The target is a WGR domain-containing protein from Sediminispirochaeta, and its sequence here, possibly a single domain, is: MIVVLYKADRSGRTRYYTLHDRQGNLFSPYSLSILWGNAPGAGREREYVFSTGKEKERMIRTRIRKRLRSGYHHLYSFSRKPEERRFLRQEVINL

Our starting binder is this nanobody: EVQLVESGGGVVQPGGSLRLSCVASRIPVSDLFLAWYRQTPGNQRDWLATILPTGNIYYADSVKGRFTVSRDNAKNTVYLQMNSLRPEDTALYYCRDFASNYWGQGTLVTVSS

Folding the sequences together gives this model.
Amino acid sequence: MIVVLYKADRSGRTRYYTLHDRQGNLFSPYSLSILWGNAPGAGREREYVFSTGKEKERMIRTRIRKRLRSGYHHLYSFSRKPEERRFLRQEVINL
Amino acid sequence: EVQLVESGGGVVQPGGSLRLSCVASRIPVSDLFLAWYRQTPGNQRDWLATILPTGNIYYADSVKGRFTVSRDNAKNTVYLQMNSLRPEDTALYYCRDFASNYWGQGTLVTVSS
Repeated sequence: MIVVLYKADRSGRTRYYTLHDRQGNLFSPYSLSILWGNAPGAGREREYVFSTGKEKERMIRTRIRKRLRSGYHHLYSFSRKPEERRFLRQEVINL
Repeated sequence: EVQLVESGGGVVQPGGSLRLSCVASRIPVSDLFLAWYRQTPGNQRDWLATILPTGNIYYADSVKGRFTVSRDNAKNTVYLQMNSLRPEDTALYYCRDFASNYWGQGTLVTVSS
């Protein structure tokens, strides 16, 4: 899955906030990478690992809601899993 | 996920021009934070230009005035028009979506007589 959020600042630069799990983790099936930056700058990345899928979903929900409340907008999201697509639609479209 | 494929590299004489293409798949190119980089042997990748989903475009000082980025949403493609090419522009050229940290495979540009 991937979710990209963005916000233009007053200087015309664009901040992005990306959640994805494409790289995986050797020690857990539940991982999440968060990328963020102020384009065109290089940005930063941090990986999180969870014991359960529910803990992972909770972080995704919390981080998306916080960014949307701070003025970020949804740019795009993608998942091959129907249940993830439904979850993401609920979190990014209906806020 | 997004896939990016660069093309249009080749051999050109100094002062010549080339247009590189970066074709995106699965995600509209207008939703990408797309940047052009180049790499010479033994060196790090140098940032050249960025186009944002908003359409805003930024250039590195080293290429400003010679290189131009454009986007064709119908073809899902971003172009890098390179004019007044110099031998020091010889490099492997990449496009990247830095919001997803995906890189294309690169296209080789050689500027020599």

Every structure and outcome that follows is a computed prediction, untested at the bench.

We begin with Asp31Leu in the binder's CDR1, numbering residues straight along the chain. The aspartate rests against the target's Leu75. Predicted affinity following this edit turns out higher, and the variant becomes our working design. Leucine reaches both Leu75 and Tyr76 on the target, although binder Phe33 leaves target Tyr6 and binder Trp47 leaves target Pro40. This hydrophobic patch probably prefers a nonpolar neighbour to a carboxylate.

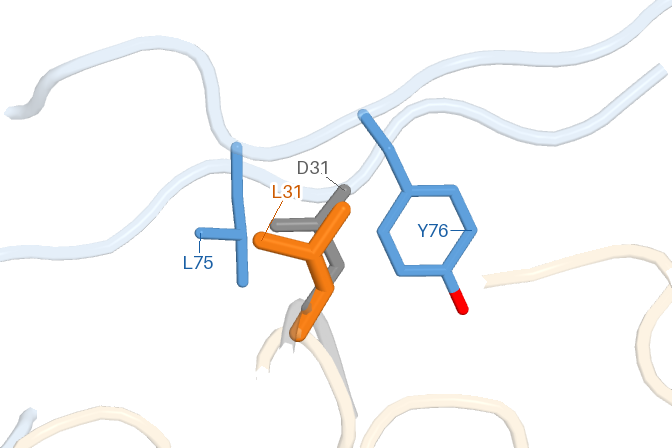
Asp31Leu beside target Leu75 and Tyr76, with the old side chain gray, the new one orange and target residues blue. Dashes in these pictures mark polar contacts in a single prediction; the text follows the consensus of the predictions, so the two can differ.

Now take Leu32Tyr with Leu52Trp. The first leucine grazes target Tyr76, while the second, in CDR2, sits against target Ala39. According to the predictions, the pair appears to compromise binding severely. No reliable bound arrangement emerges, so we have no new contacts to read. The bulkier rings may not fit, but either edit could be responsible.

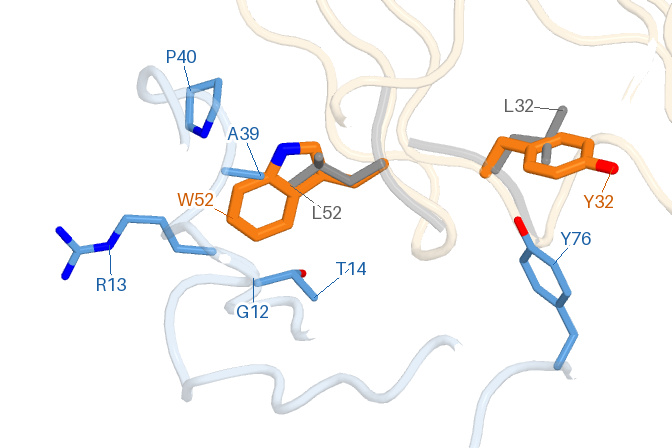
Leu32Tyr and Leu52Trp superimposed on the working design's pose, near target Thr14, Ala39 and Tyr76.

The next variant combines Leu52Ser with Ser100Thr. Leu52 touches target Ala39, and Ser100, in CDR3, makes a backbone hydrogen bond to target Arg22. In predicted binding, the advantage goes to the working design. The new serine only brushes target Thr14, and the threonine meets target Ile2 but lacks the hydrogen bond. Either loss might outweigh binder Trp47's return to target Pro40.

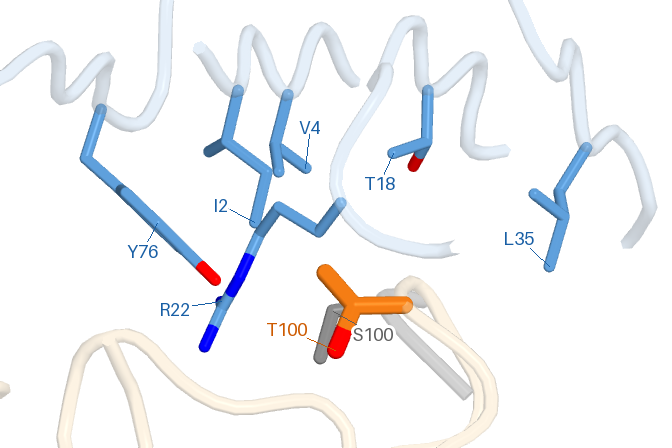
Ser100Thr near target Ile2, Arg22 and Leu35.

Consider Ala99Met. This alanine lies against target Tyr16, with a backbone hydrogen bond to target Thr18. As a result of the edit, computed affinity decreases sharply. The binder can no longer be placed with confidence. A backbone held so close to a target strand probably leaves little room beyond a methyl group.

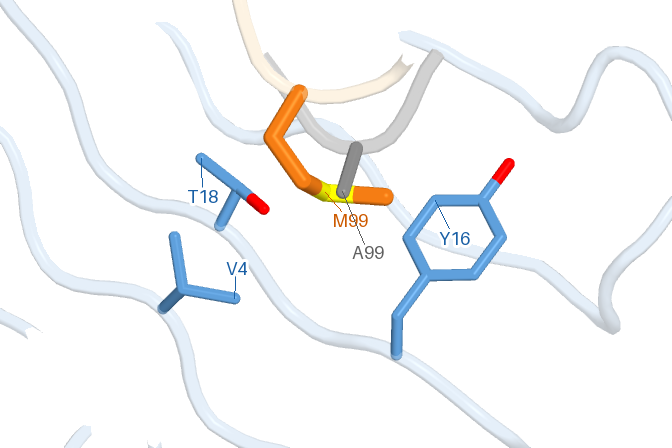
Ala99Met with target Val4, Tyr16 and Thr18.

Back in CDR2, Asn56Tyr replaces a residue that leans on target Gly12. Applied to this binder, the edit is predicted to be detrimental. Tyrosine still touches that glycine, while binder Trp47 and Pro53 pick up target Pro40 and Leu75, respectively. The contacts don't explain the decline.

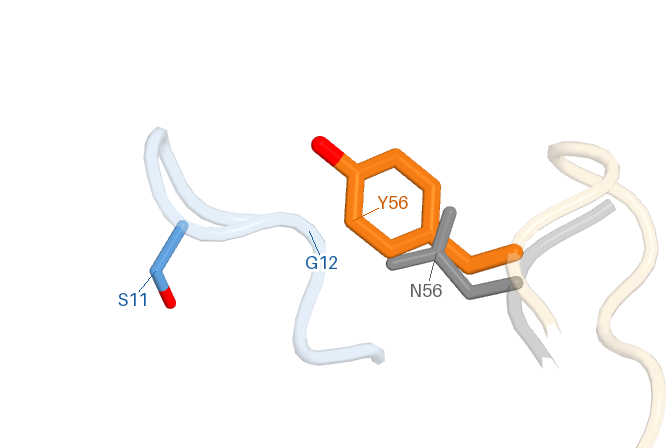
Asn56Tyr beside target Ser11 and Gly12.

What about Asp97Gln? In the working design, this CDR3 aspartate forms a hydrogen bond with target Tyr76. The variant's modelled engagement with the target fades greatly. Glutamine keeps that bond, but binder Leu31, Tyr58 and Ser100 lose their respective links to target Leu75, Pro40 and Arg22. Perhaps accommodating a longer, neutral side chain shifts the whole binder.

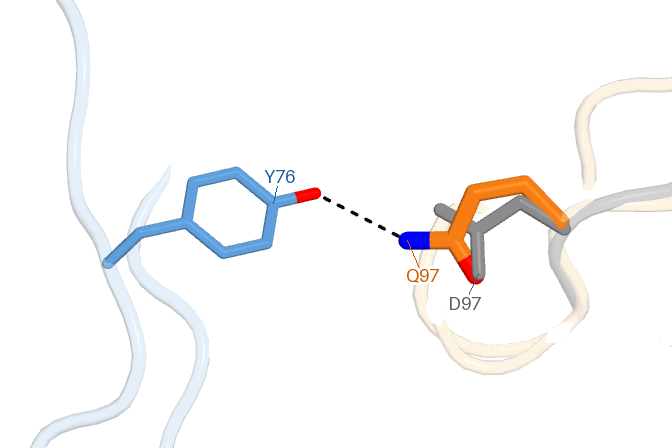
Asp97Gln next to target Tyr76.

Leu32Glu puts a charge where leucine lightly touches target Tyr76. Expected affinity following the edit turns out lower. The glutamate lies against target Leu75, and contacts shuffle around it: binder Val29 gains target Tyr76, for example, while binder Leu31 loses both of these target residues. A likely cost is bringing a carboxylate onto the hydrophobic patch and displacing the leucine that covers it.

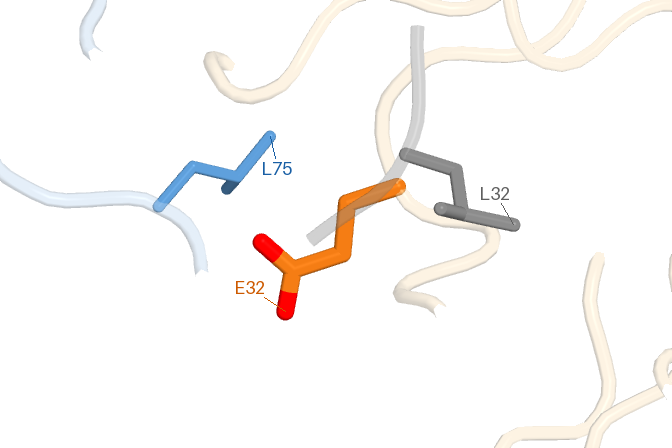
Leu32Glu beside target Leu75, with the earlier binder superimposed on the new pose.

We turn to Tyr58Asp with Asp97Trp. The tyrosine rests on target Pro40, and the aspartate bonds to target Tyr76. By the calculations, these edits appear to weaken binding drastically. The complex is too uncertain to interpret. Taking a ring away from the proline could hurt, as could swapping a small hydrogen bond acceptor for a bulky indole, and we cannot separate the two.

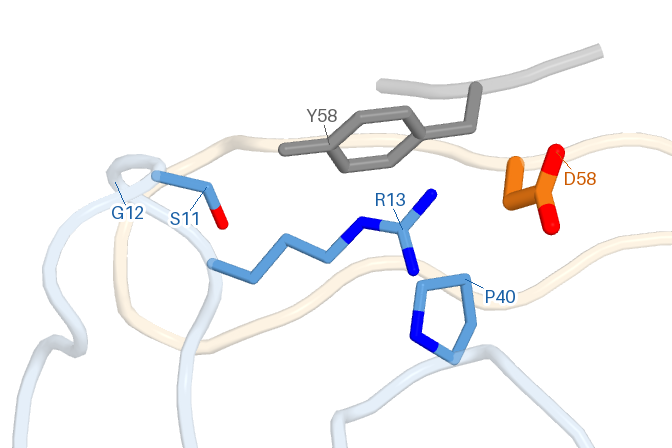
Tyr58Asp near target Gly12, Arg13 and Pro40.

Next come Leu31Tyr and Tyr58Met together. Leu31 covers target Leu75 and Tyr76, while Tyr58 meets target Pro40. Against the working design, the predicted advantage goes to the variant, and we carry both edits forward. Tyr31 keeps the leucine's partners, and Met58 holds target Pro40 while adding Arg13. Nearby, binder Leu52 moves from target Ala39 to Arg13 and Thr14, binder Trp47 regains target Pro40, and binder Phe33 gives up target Ala39 and Leu75. Flexible methionine may fit along the arginine's aliphatic stem, though either edit could supply the gain.

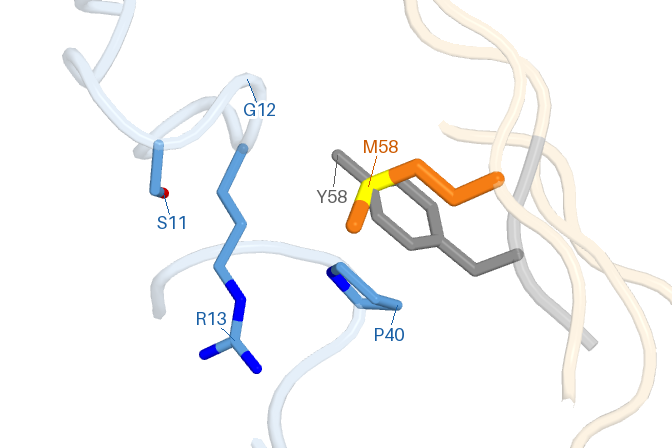
Tyr58Met near target Gly12, Arg13 and Pro40.

On this new background, Ser100Pro changes the residue whose backbone bonds to target Arg22. The edit is predicted to be highly detrimental to binding. Proline touches target Ile2, but the hydrogen bond disappears, and binder Leu52 and Met58 both leave target Arg13. Proline restricts the backbone and has no amide hydrogen, so it plausibly disturbs how CDR3 sits.

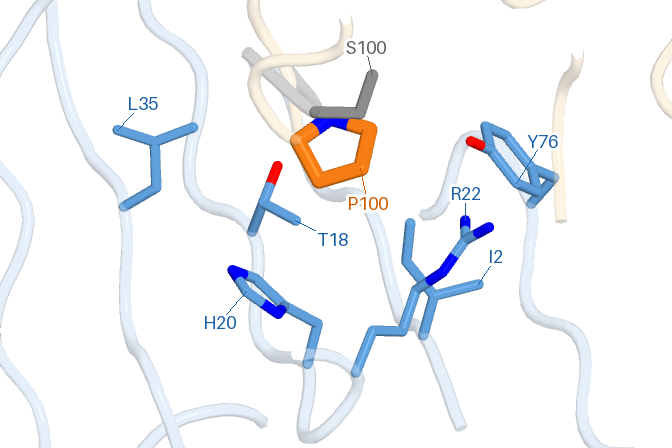
Ser100Pro among target Ile2, Thr18, Arg22 and Leu35.

Now pair Leu52Thr with Ser100Gln. Leu52 currently lies along target Arg13 and Thr14, and Ser100 has its bond to target Arg22. This variant's engagement with the target is expected to fall steeply. Glutamine preserves the backbone bond and adds target Ile2, but threonine only skims target Thr14 and Ala39, and binder Met58 loses target Arg13. Keeping the bond is evidently not enough; thinner CDR2 packing or extra bulk at position 100 may be the cost.

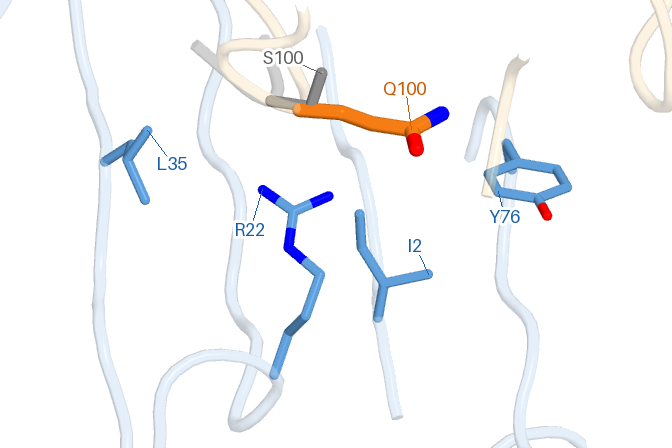
Ser100Gln with target Ile2, Arg22 and Leu35.

Phe33Leu with Leu52Ile keeps both positions hydrophobic. Phe33 contacts target Thr14 and Tyr16, and Leu52 contacts target Arg13 and Thr14. Computed affinity following these edits turns out lower. Leu33 retains both partners, whereas Ile52 keeps only the threonine. Binder Asn56 also loses a hydrogen bond to target Gly12's backbone, and binder Ala99 leaves target Tyr16. Shape seems to matter at one or both edited positions.

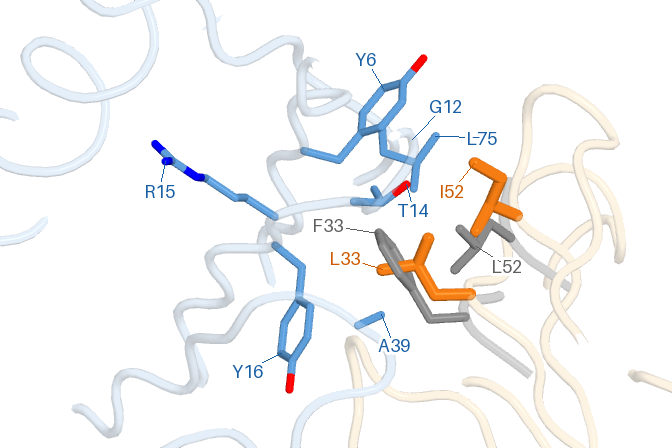
Phe33Leu and Leu52Ile near target Thr14, Tyr16 and Ala39.

Asn101Thr alters a CDR3 residue in only glancing contact with target Arg22 and Leu35. In the predictions, it appears to compromise binding badly. Threonine just reaches target Glu45. Binder Phe33 gains target Tyr6 and Leu75, but binder Tyr31, Leu52 and Asn56 lose their respective links to target Leu75, Arg13 and Gly12. Branching near the backbone may reshape the loop, with effects across the interface.

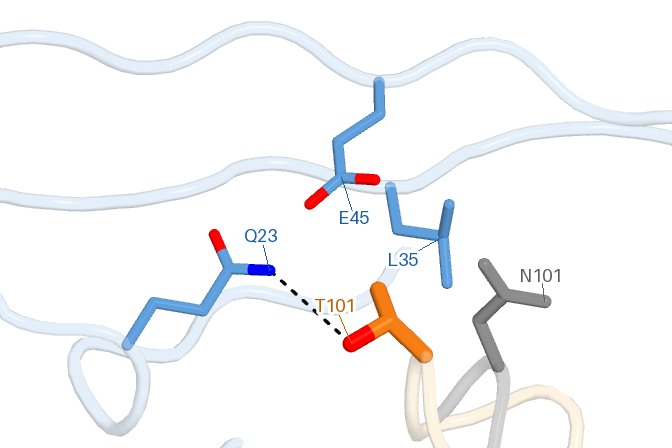
Asn101Thr with target Gln23, Leu35 and Glu45.

Take Tyr31Ala together with Ser100Asp. The tyrosine covers target Leu75 and Tyr76, and the serine bonds to target Arg22. For predicted binding, the advantage lies overwhelmingly with the working design. The variant finds no dependable placement. Uncovering the hydrophobic patch could explain that, as could adding charge at position 100, even with an arginine nearby.

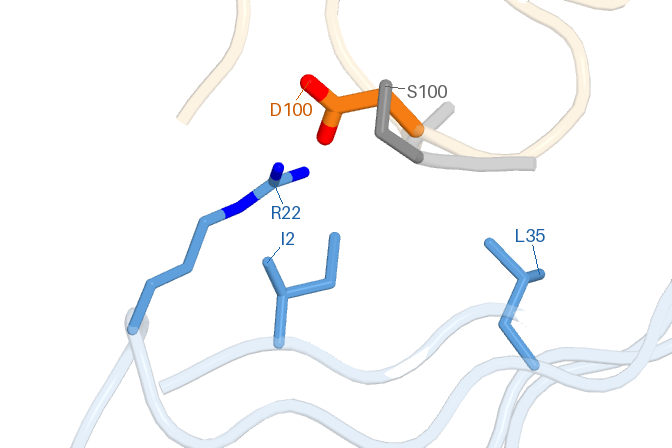
Ser100Asp superimposed on the working design's pose, near target Ile2, Arg22 and Leu35.

Phe98Gly removes a CDR3 ring that sits against target Tyr16, Ala39 and Pro40. As a result, modelled affinity decreases greatly. Glycine makes only faint contact with target Tyr16 and Leu35. It probably leaves a gap and loosens the loop, offering no interaction in exchange.

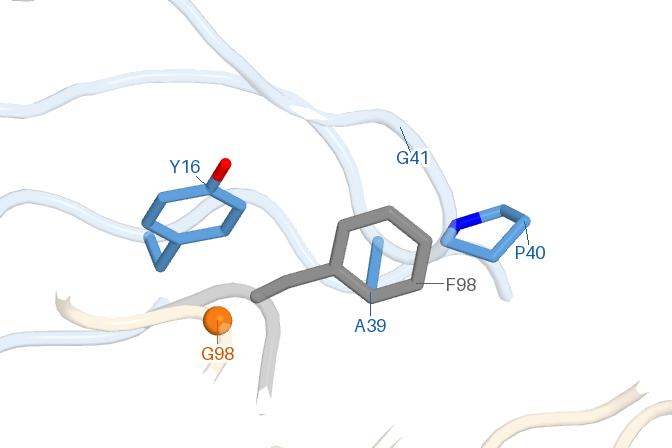
Phe98Gly beside target Tyr16, Ala39 and Pro40.

Phe98Gln replaces that same ring, with the same target neighbours, by an amide. Applied to this binder, the edit is predicted to be beneficial, and it joins the working design. Glutamine rests against target Pro40 and forms a hydrogen bond to its backbone, while binder Phe33 and Leu52 take up contact with target Ala39. The ring seems dispensable if its replacement still fills some of the space and finds a polar partner.

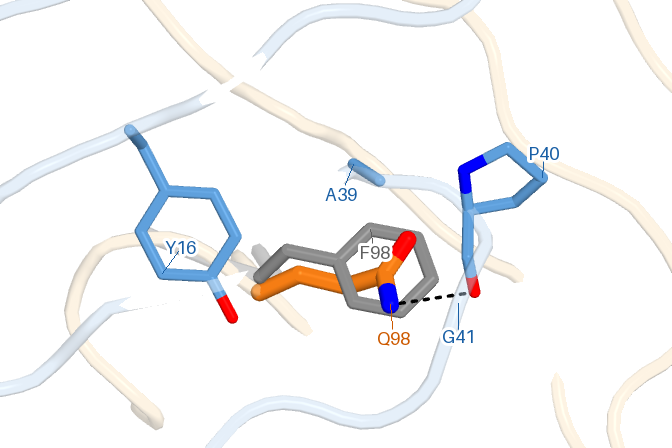
Phe98Gln beside target Tyr16, Ala39 and Pro40.

That variant is the best overall, carrying Asp31Tyr, Tyr58Met and Phe98Gln relative to the start. Its interface is confidently modelled, and it is predicted to bind far better than the original. Its sequence is: EVQLVESGGGVVQPGGSLRLSCVASRIPVSYLFLAWYRQTPGNQRDWLATILPTGNIMYADSVKGRFTVSRDNAKNTVYLQMNSLRPEDTALYYCRDQASNYWGQGTLVTVSS

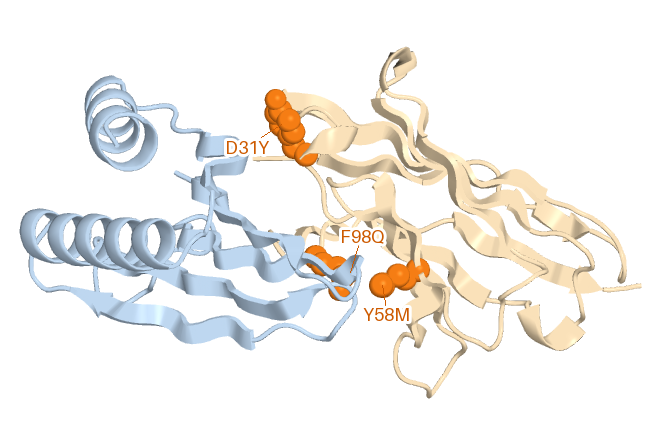
The final complex, with the target pale blue, the binder pale orange and side chains that differ from the start as orange spheres.

So what does this target want from a binder? The predictions favor a sizeable, uncharged side chain at binder position 31, leucine or tyrosine, over target Leu75 and Tyr76. Around target Arg13, Thr14, Ala39 and Pro40, they favor hydrophobic packing from binder Phe33, Leu52 and Met58, although those positions change only in paired edits. At binder position 98 they favor glutamine, which both touches target Pro40 and bonds to its backbone.

They also favor keeping binder Ala99 and Ser100 small, with backbone hydrogen bonds to target Thr18 and Arg22, and retaining the binder's short polar Asn56, Asp97 and Asn101. On the binder, they argue against acidic residues at 31 or 32, glycine at 98, bulk at 99 and proline at 100, and against assuming that a residue with little contact is free to change.